Antibody variants against a bacterial DUF427 domain-containing protein

Target, a bacterial DUF427 domain-containing protein: MKPSTGNPAPGYRKHPGHRIEAKPAKERVRVTFNGEVIADSREAIKLEESGHPAVYYLPRKDVKMDRLIRSSHRTHCPFKGDAAYFSLMNGPDNAVWTYEQPYDEMSVIKDRLAFYPGKVDSIFAARE

Starting antibody Fv, numbered sequentially along each chain: VH: EVQLVQSGAEVKKPGESLKISCKGSGYTSTDYGIGWVRQMPGKGLEWMGIIYPGGGKARYSPSFQGQVTISADKSITTAYLQWSSLKASDTAMYYCARVEMKGESHIFDLWGQGTLVTVSS VL: DIVMTQTPLSSPVTLGQPASISCRSSQSLLFADGKNQLSWLQQRPGQPPRLLIYEASKRASGVPDRFSGSGAGTDFTLKISRVEAEDVGVYYCMQTFALPFTFGGGTKVEIK

Co-folded model of the target and the binder:
Amino acid sequence: MKPSTGNPAPGYRKHPGHRIEAKPAKERVRVTFNGEVIADSREAIKLEESGHPAVYYLPRKDVKMDRLIRSSHRTHCPFKGDAAYFSLMNGPDNAVWTYEQPYDEMSVIKDRLAFYPGKVDSIFAARE
Amino acid sequence: EVQLVQSGAEVKKPGESLKISCKGSGYTSTDYGIGWVRQMPGKGLEWMGIIYPGGGKARYSPSFQGQVTISADKSITTAYLQWSSLKASDTAMYYCARVEMKGESHIFDLWGQGTLVTVSS
Amino acid sequence: DIVMTQTPLSSPVTLGQPASISCRSSQSLLFADGKNQLSWLQQRPGQPPRLLIYEASKRASGVPDRFSGSGAGTDFTLKISRVEAEDVGVYYCMQTFALPFTFGGGTKVEIK
Repeated sequence: MKPSTGNPAPGYRKHPGHRIEAKPAKERVRVTFNGEVIADSREAIKLEESGHPAVYYLPRKDVKMDRLIRSSHRTHCPFKGDAAYFSLMNGPDNAVWTYEQPYDEMSVIKDRLAFYPGKVDSIFAARE
Repeated sequence: EVQLVQSGAEVKKPGESLKISCKGSGYTSTDYGIGWVRQMPGKGLEWMGIIYPGGGKARYSPSFQGQVTISADKSITTAYLQWSSLKASDTAMYYCARVEMKGESHIFDLWGQGTLVTVSS
Repeated sequence: DIVMTQTPLSSPVTLGQPASISCRSSQSLLFADGKNQLSWLQQRPGQPPRLLIYEASKRASGVPDRFSGSGAGTDFTLKISRVEAEDVGVYYCMQTFALPFTFGGGTKVEIK
């Protein structure tokens, strides 16, 4: 057992009331682009965050990774960590993001992929 | 037989346009991209860009963005590299390469024979 | 852009002796799936490049087993266990971790 702490999110020092809930989604989530289903998952994490629409984070095994091209684009969230991005092979730049080294509070979404709704054909979530 | 065959050597003058080709055969072209690589005389390899299967979108190295156009027919059976106005500094060997998208990996597994472009007054 | 640095620039080798080529990247080439996005290419005199090694250590089809790749992250090595006359040429490492893809400066292997 390590004597030191992990990697806590620093954003809560300035915004202690900020809330993020990330739980297994009950929905099957499908993402389409150019008429093709590029992701189909029953194992998504549904992330709900203060002031934002819900976001589904899908495991990479459920995504057609050969449709994605790693981008050099990066962003930072003080609650989640540094995001890496993928572009769609024949589509928009930076349409997909992922946290490969998230803060401890967001470990449940590590390496999972989230899609911008405006950069794909659809993100369809439905309970079966 | 799986191969990439490039169009023949070109001798051009500055300011002229040029379109060279790279034709793949013996494999399913819709599963692969085509990358273009420049090698200036006596120099190393430089990645210029790639055209992906499916929609045929090209992506460029910043050094070549706006300098060349990469295109292909609908099935990516033949890819093209094109200049609207050649410069003497474009004198080089140009290779195409087939790119397998294996998961997240890009694998440049098959190379064309090269097209020598000579641009001189 | 990811900078790829190769050493040595030239490697004169006695026939039958080993050769070792180093490639260092300015940032890690390791993907989340555990695969390093580093390839080794061979260019014999007057010939196009040929893929030798992909994903740092996997030999391409038809490549003799005297060629081996190793390393991870930022430091990679190509070894030729016993250099043959046909191995003369220039060897390049290439990163395919992120666009734009980039090459090392090349290492010339020659027989002394």

Every structure and change in binding described here is predicted, not measured.

Round 1. Suppose heavy R59V goes into CDR-H2 of the starting design, the first parent. Is that an upgrade for binding?

Result: No, it is a large predicted downgrade, and the parent stays. Heavy Arg59 forms a salt bridge with target Asp93 and hydrogen-bonds to the target backbone at Leu88 and Gly91. Valine's side chain can do neither, which probably explains the loss, although the variant cannot be placed reliably on the target.

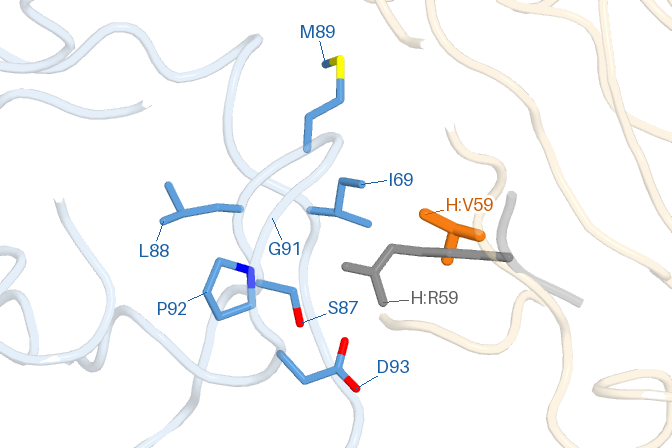
Heavy R59V near target Leu88, Gly91 and Asp93, with the old side chain gray, the new one orange and target residues blue. The close-ups each come from a single predicted structure, whose polar contacts are dashed; the description keeps to bonds found in a majority of the models.

Round 2. Is binding preserved in the heavy R59L variant?

Result: No, predicted binding is sharply reduced, so the mutation is dropped. Leucine reaches farther than valine but likewise lacks arginine's charge and hydrogen-bond donors. Again, no dependable complex emerges.

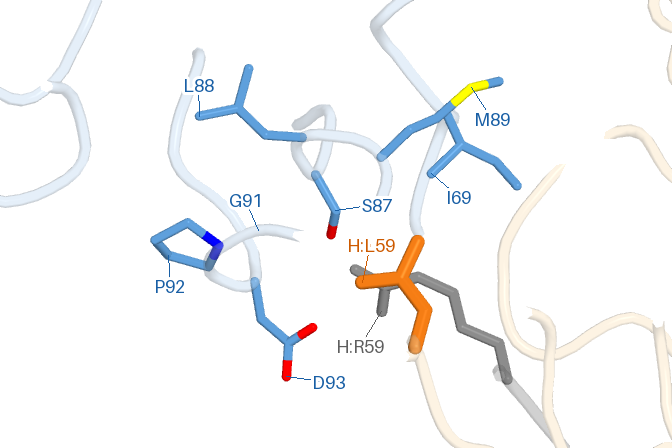
Heavy R59L with target Leu88, Gly91 and Asp93.

Round 3. Does heavy E104N, in CDR-H3, make a worse binder than the parent?

Result: Yes, it is predicted to bind far worse, and the parent stays. Heavy Glu104 pairs with the positive charge of target Arg60 and rests against target Met65. Shorter, neutral asparagine cannot keep the salt bridge. That is the likely cost, though the variant's own contacts are uncertain.

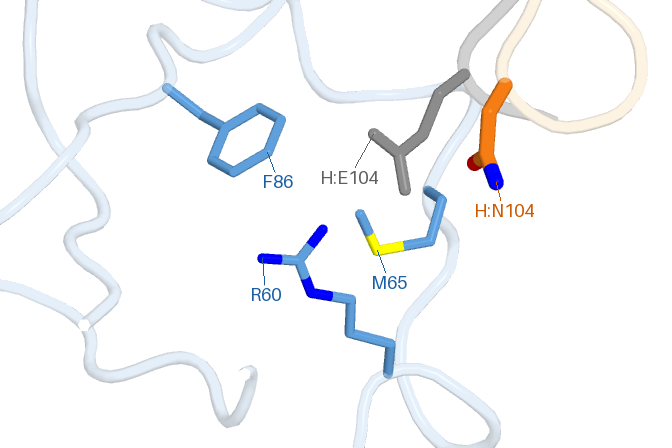
Heavy E104N laid onto the parent's pose, with target Arg60, Met65 and Phe86.

Round 4. Does heavy R59I weaken or strengthen binding?

Result: It greatly weakens predicted binding, and arginine is retained. As with valine and leucine, the way the variant sits on the target is unresolved. These differently shaped hydrocarbons all fare badly, suggesting that target Asp93 and the nearby backbone need a polar, preferably positive partner.

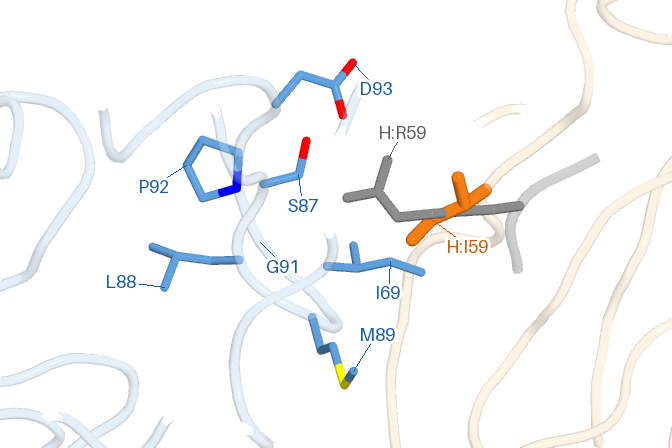
Heavy R59I with target Leu88, Gly91 and Asp93.

Round 5. Suppose heavy Y52F is made in CDR-H2. Is that an upgrade?

Result: Yes, it is a large predicted upgrade and becomes the parent. Both rings lie against target Ile69 and Met89. Elsewhere, heavy His106 now meets the same residues, and light Ala32 reaches target Arg60. Since only a hydroxyl is removed, that group may fit poorly at the tip of this rigid ring, and its absence may let neighboring loops settle closer.

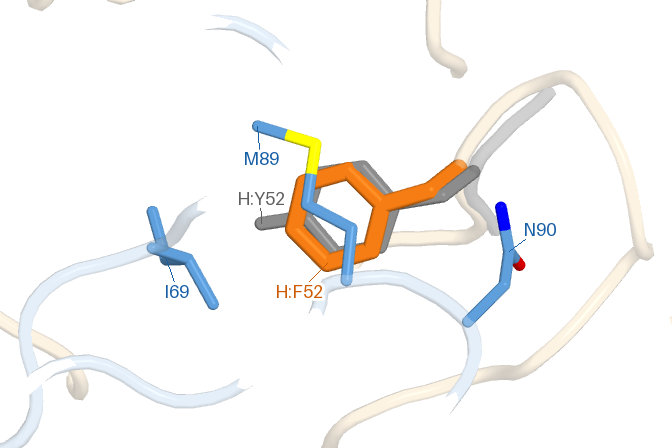
Heavy Y52F with target Ile69, Met89 and Asn90.

Round 6. Is binding preserved with light A98Q, in CDR-L3?

Result: It is predicted to be preserved and improved, so the mutation joins the parent. Alanine touches target Arg70, while glutamine extends to target Ser72 as well. A longer, polar side chain plausibly suits this polar stretch, and the gain comes even though light Ala32 loses touch with target Arg60.

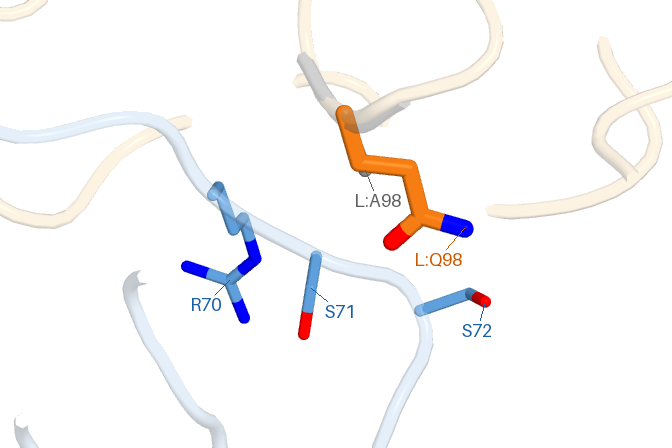
Light A98Q with target Arg70, Ser71 and Ser72.

Round 7. Is the antibody a worse binder than the parent after heavy H106W, in CDR-H3?

Result: Yes, its computed binding is far worse, and histidine stays. Both residues lean on target Ile69 and Met89, so the contacts do not explain the drop. Tryptophan may be too bulky for the space.

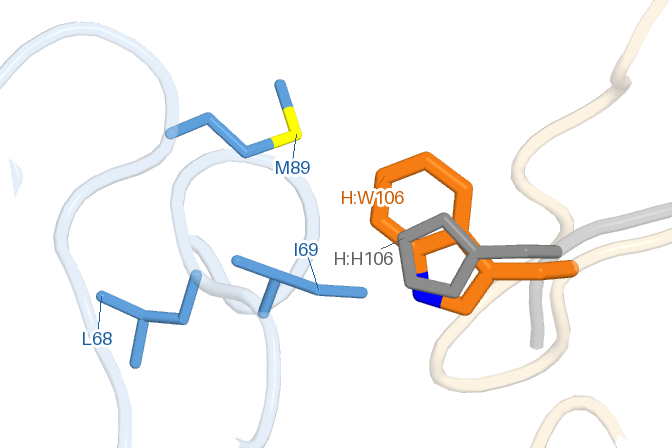
Heavy H106W with target Leu68, Ile69 and Met89.

Round 8. Does light Q98G weaken or strengthen binding?

Result: It weakens modelled binding severely, and glutamine is kept. Light Gln98 lies along target Arg70 and Ser72, whereas glycine only grazes Arg70. Light Ala32 regains target Arg60, but that does not compensate. Removing the side chain probably costs contact surface and may also loosen the loop.

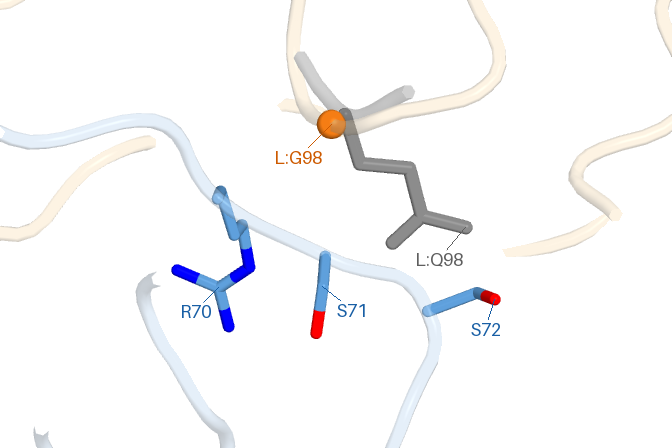
Light Q98G with target Arg70, Ser71 and Ser72.

Round 9. Suppose CDR-H2 receives heavy G54K. Is that an upgrade?

Result: No, the prediction is more of a wash, and the parent is unchanged. Glycine and lysine alike only brush target Asn90, so the added side chain probably faces solvent. Heavy Arg59 picks up a hydrogen bond to the backbone of target Met89, without evident benefit.

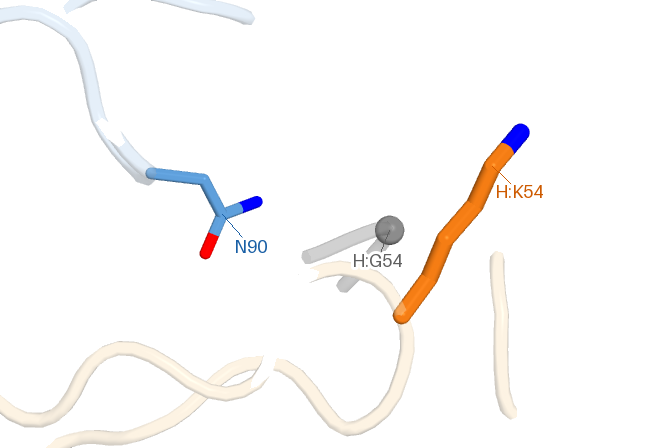
Heavy G54K with target Asn90.

Round 10. Is binding preserved in the heavy F52V variant?

Result: Yes, predicted binding is essentially preserved, and the parent keeps phenylalanine. The smaller valine holds on to target Met89 but no longer reaches target Ile69. An aromatic ring therefore seems dispensable here, which fits the idea that round 5 removes an awkward hydroxyl.

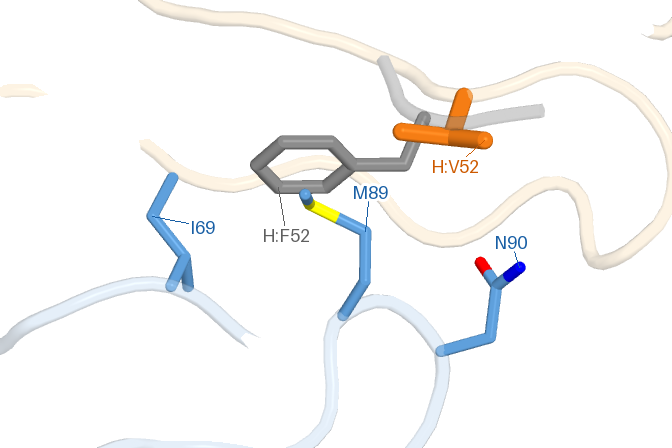
Heavy F52V with target Ile69, Met89 and Asn90.

Round 11. Does light F101L, in CDR-L3, give a worse binder than the parent?

Result: Yes, it is expected to bind worse and is set aside. Light Phe101 sits against target Ile69, while leucine makes no lasting contact with the target. Both are hydrophobic, so the difference is probably one of reach and shape.

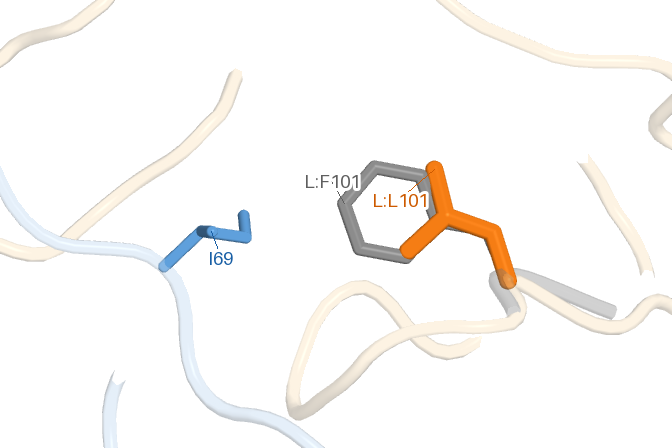
Light F101L with target Ile69.

Round 12. Does heavy F52R weaken or strengthen binding?

Result: Neither; predicted binding is steady, and the parent stays. Arginine gives up target Ile69, keeps target Met89 and hydrogen-bonds to the backbone of target Asp66. It also lies against target Arg67, bringing positive charges close together. These gains and penalties may roughly cancel.

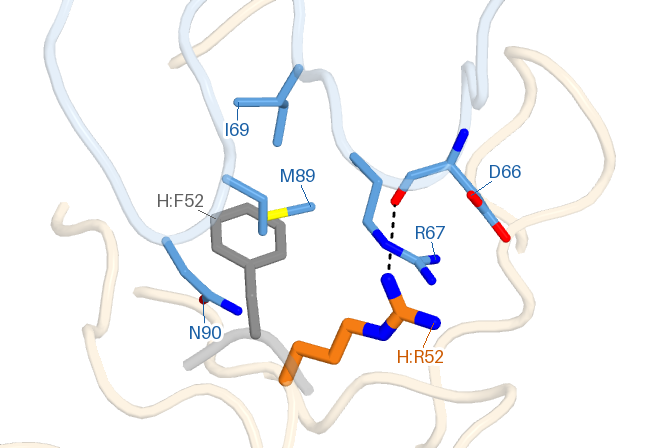
Heavy F52R with target Asp66, Arg67, Ile69 and Met89.

Round 13. Suppose light F31Q is placed in CDR-L1. Is that an upgrade?

Result: Yes, it is a predicted upgrade and is carried forward. Phenylalanine simply rests on target Arg70, whereas glutamine forms a hydrogen bond with it. Light Ala32 also returns to target Arg60. Arginine readily donates hydrogen bonds and an amide oxygen accepts them, which may make glutamine the better match.

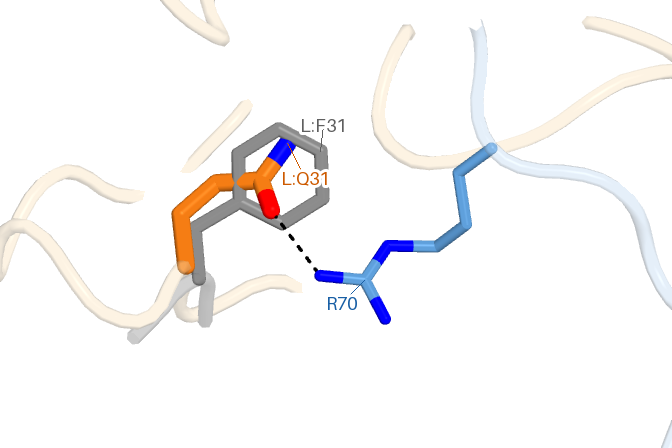
Light F31Q with target Arg70.

Round 14. Is binding preserved with light L99V, in CDR-L3?

Result: Yes, computed binding is essentially preserved, and leucine remains in the parent. Valine retains the packing against target Ile69 and the backbone-to-backbone hydrogen bond with target Arg70. Heavy His106 and light Phe101 slip off target Ile69, and heavy Gly56 loses its backbone hydrogen bond to target Asn90. The contacts do not show why these losses cost so little.

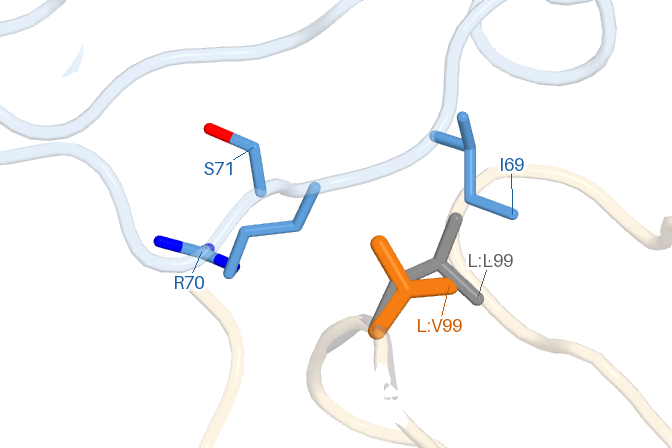
Light L99V with target Ile69, Arg70 and Ser71.

Round 15. Is the antibody a worse binder than the parent after light F101W?

Result: No, it is predicted to bind about the same, and the parent is kept. Tryptophan meets target Ile69 as phenylalanine does, though light Gln98 loses a contact with target Ser71. Taken with round 11, this suggests that an aromatic ring supplies the necessary reach and extra bulk adds nothing.

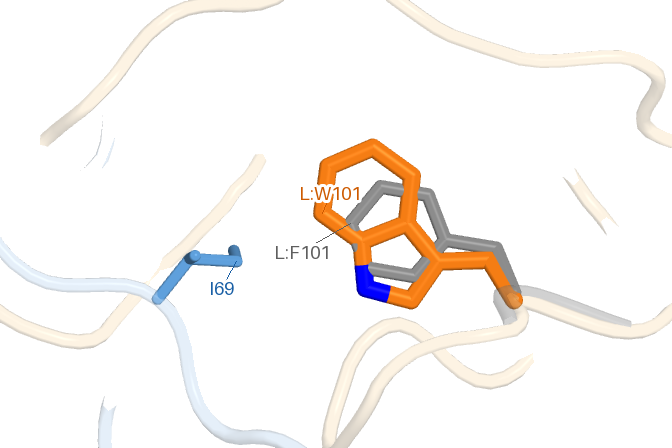
Light F101W with target Ile69.

Round 16. Does light L99Q weaken or strengthen binding?

Result: It weakens predicted binding and is not kept. Like leucine, glutamine touches target Ile69 and shares a backbone hydrogen bond with target Arg70. However, heavy Gly56 and Lys57 lose their backbone hydrogen bonds to target Asn90, and Lys57 also stops packing against it. A polar amide may suit Ile69 less well than leucine or valine does, shifting the fit across the interface.

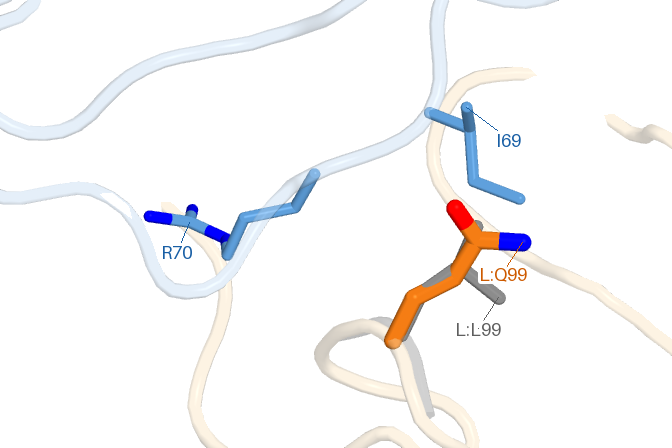
Light L99Q with target Ile69 and Arg70.

The best design combines heavy Y52F, light A98Q and light F31Q. It is predicted to bind far better than the start, and its interface is modelled with confidence.

Final sequence: VH: EVQLVQSGAEVKKPGESLKISCKGSGYTSTDYGIGWVRQMPGKGLEWMGIIFPGGGKARYSPSFQGQVTISADKSITTAYLQWSSLKASDTAMYYCARVEMKGESHIFDLWGQGTLVTVSS VL: DIVMTQTPLSSPVTLGQPASISCRSSQSLLQADGKNQLSWLQQRPGQPPRLLIYEASKRASGVPDRFSGSGAGTDFTLKISRVEAEDVGVYYCMQTFQLPFTFGGGTKVEIK

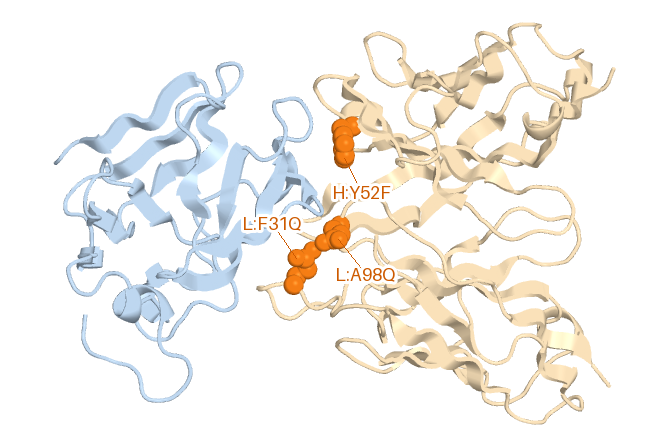
The whole final complex, with the target pale blue, the binder pale orange and the side chains that differ from the start as orange spheres.

Against this target, the predictions favor charged partners around a hydrophobic patch. Heavy Arg59 pairs with target Asp93 and heavy Glu104 with target Arg60, and every neutral replacement tried is very costly. At the patch, formed by target Ile69 and Met89, they favor leucine or valine at light 99, an aromatic ring at light 101 and histidine over tryptophan at heavy 106. Heavy 52 is more permissive, accepting phenylalanine, valine or arginine. Along target Arg70 to Ser72, glutamine is preferred at light 31 and 98. The backbone of CDR-H2 holds target Asn90, while lysine at heavy 54 adds nothing.

The predictions argue against hydrocarbon side chains at heavy 59, asparagine at heavy 104, tyrosine at heavy 52 and tryptophan at heavy 106. In the light chain, they disfavor phenylalanine at 31, a very small residue at 98, glutamine at 99 and leucine at 101.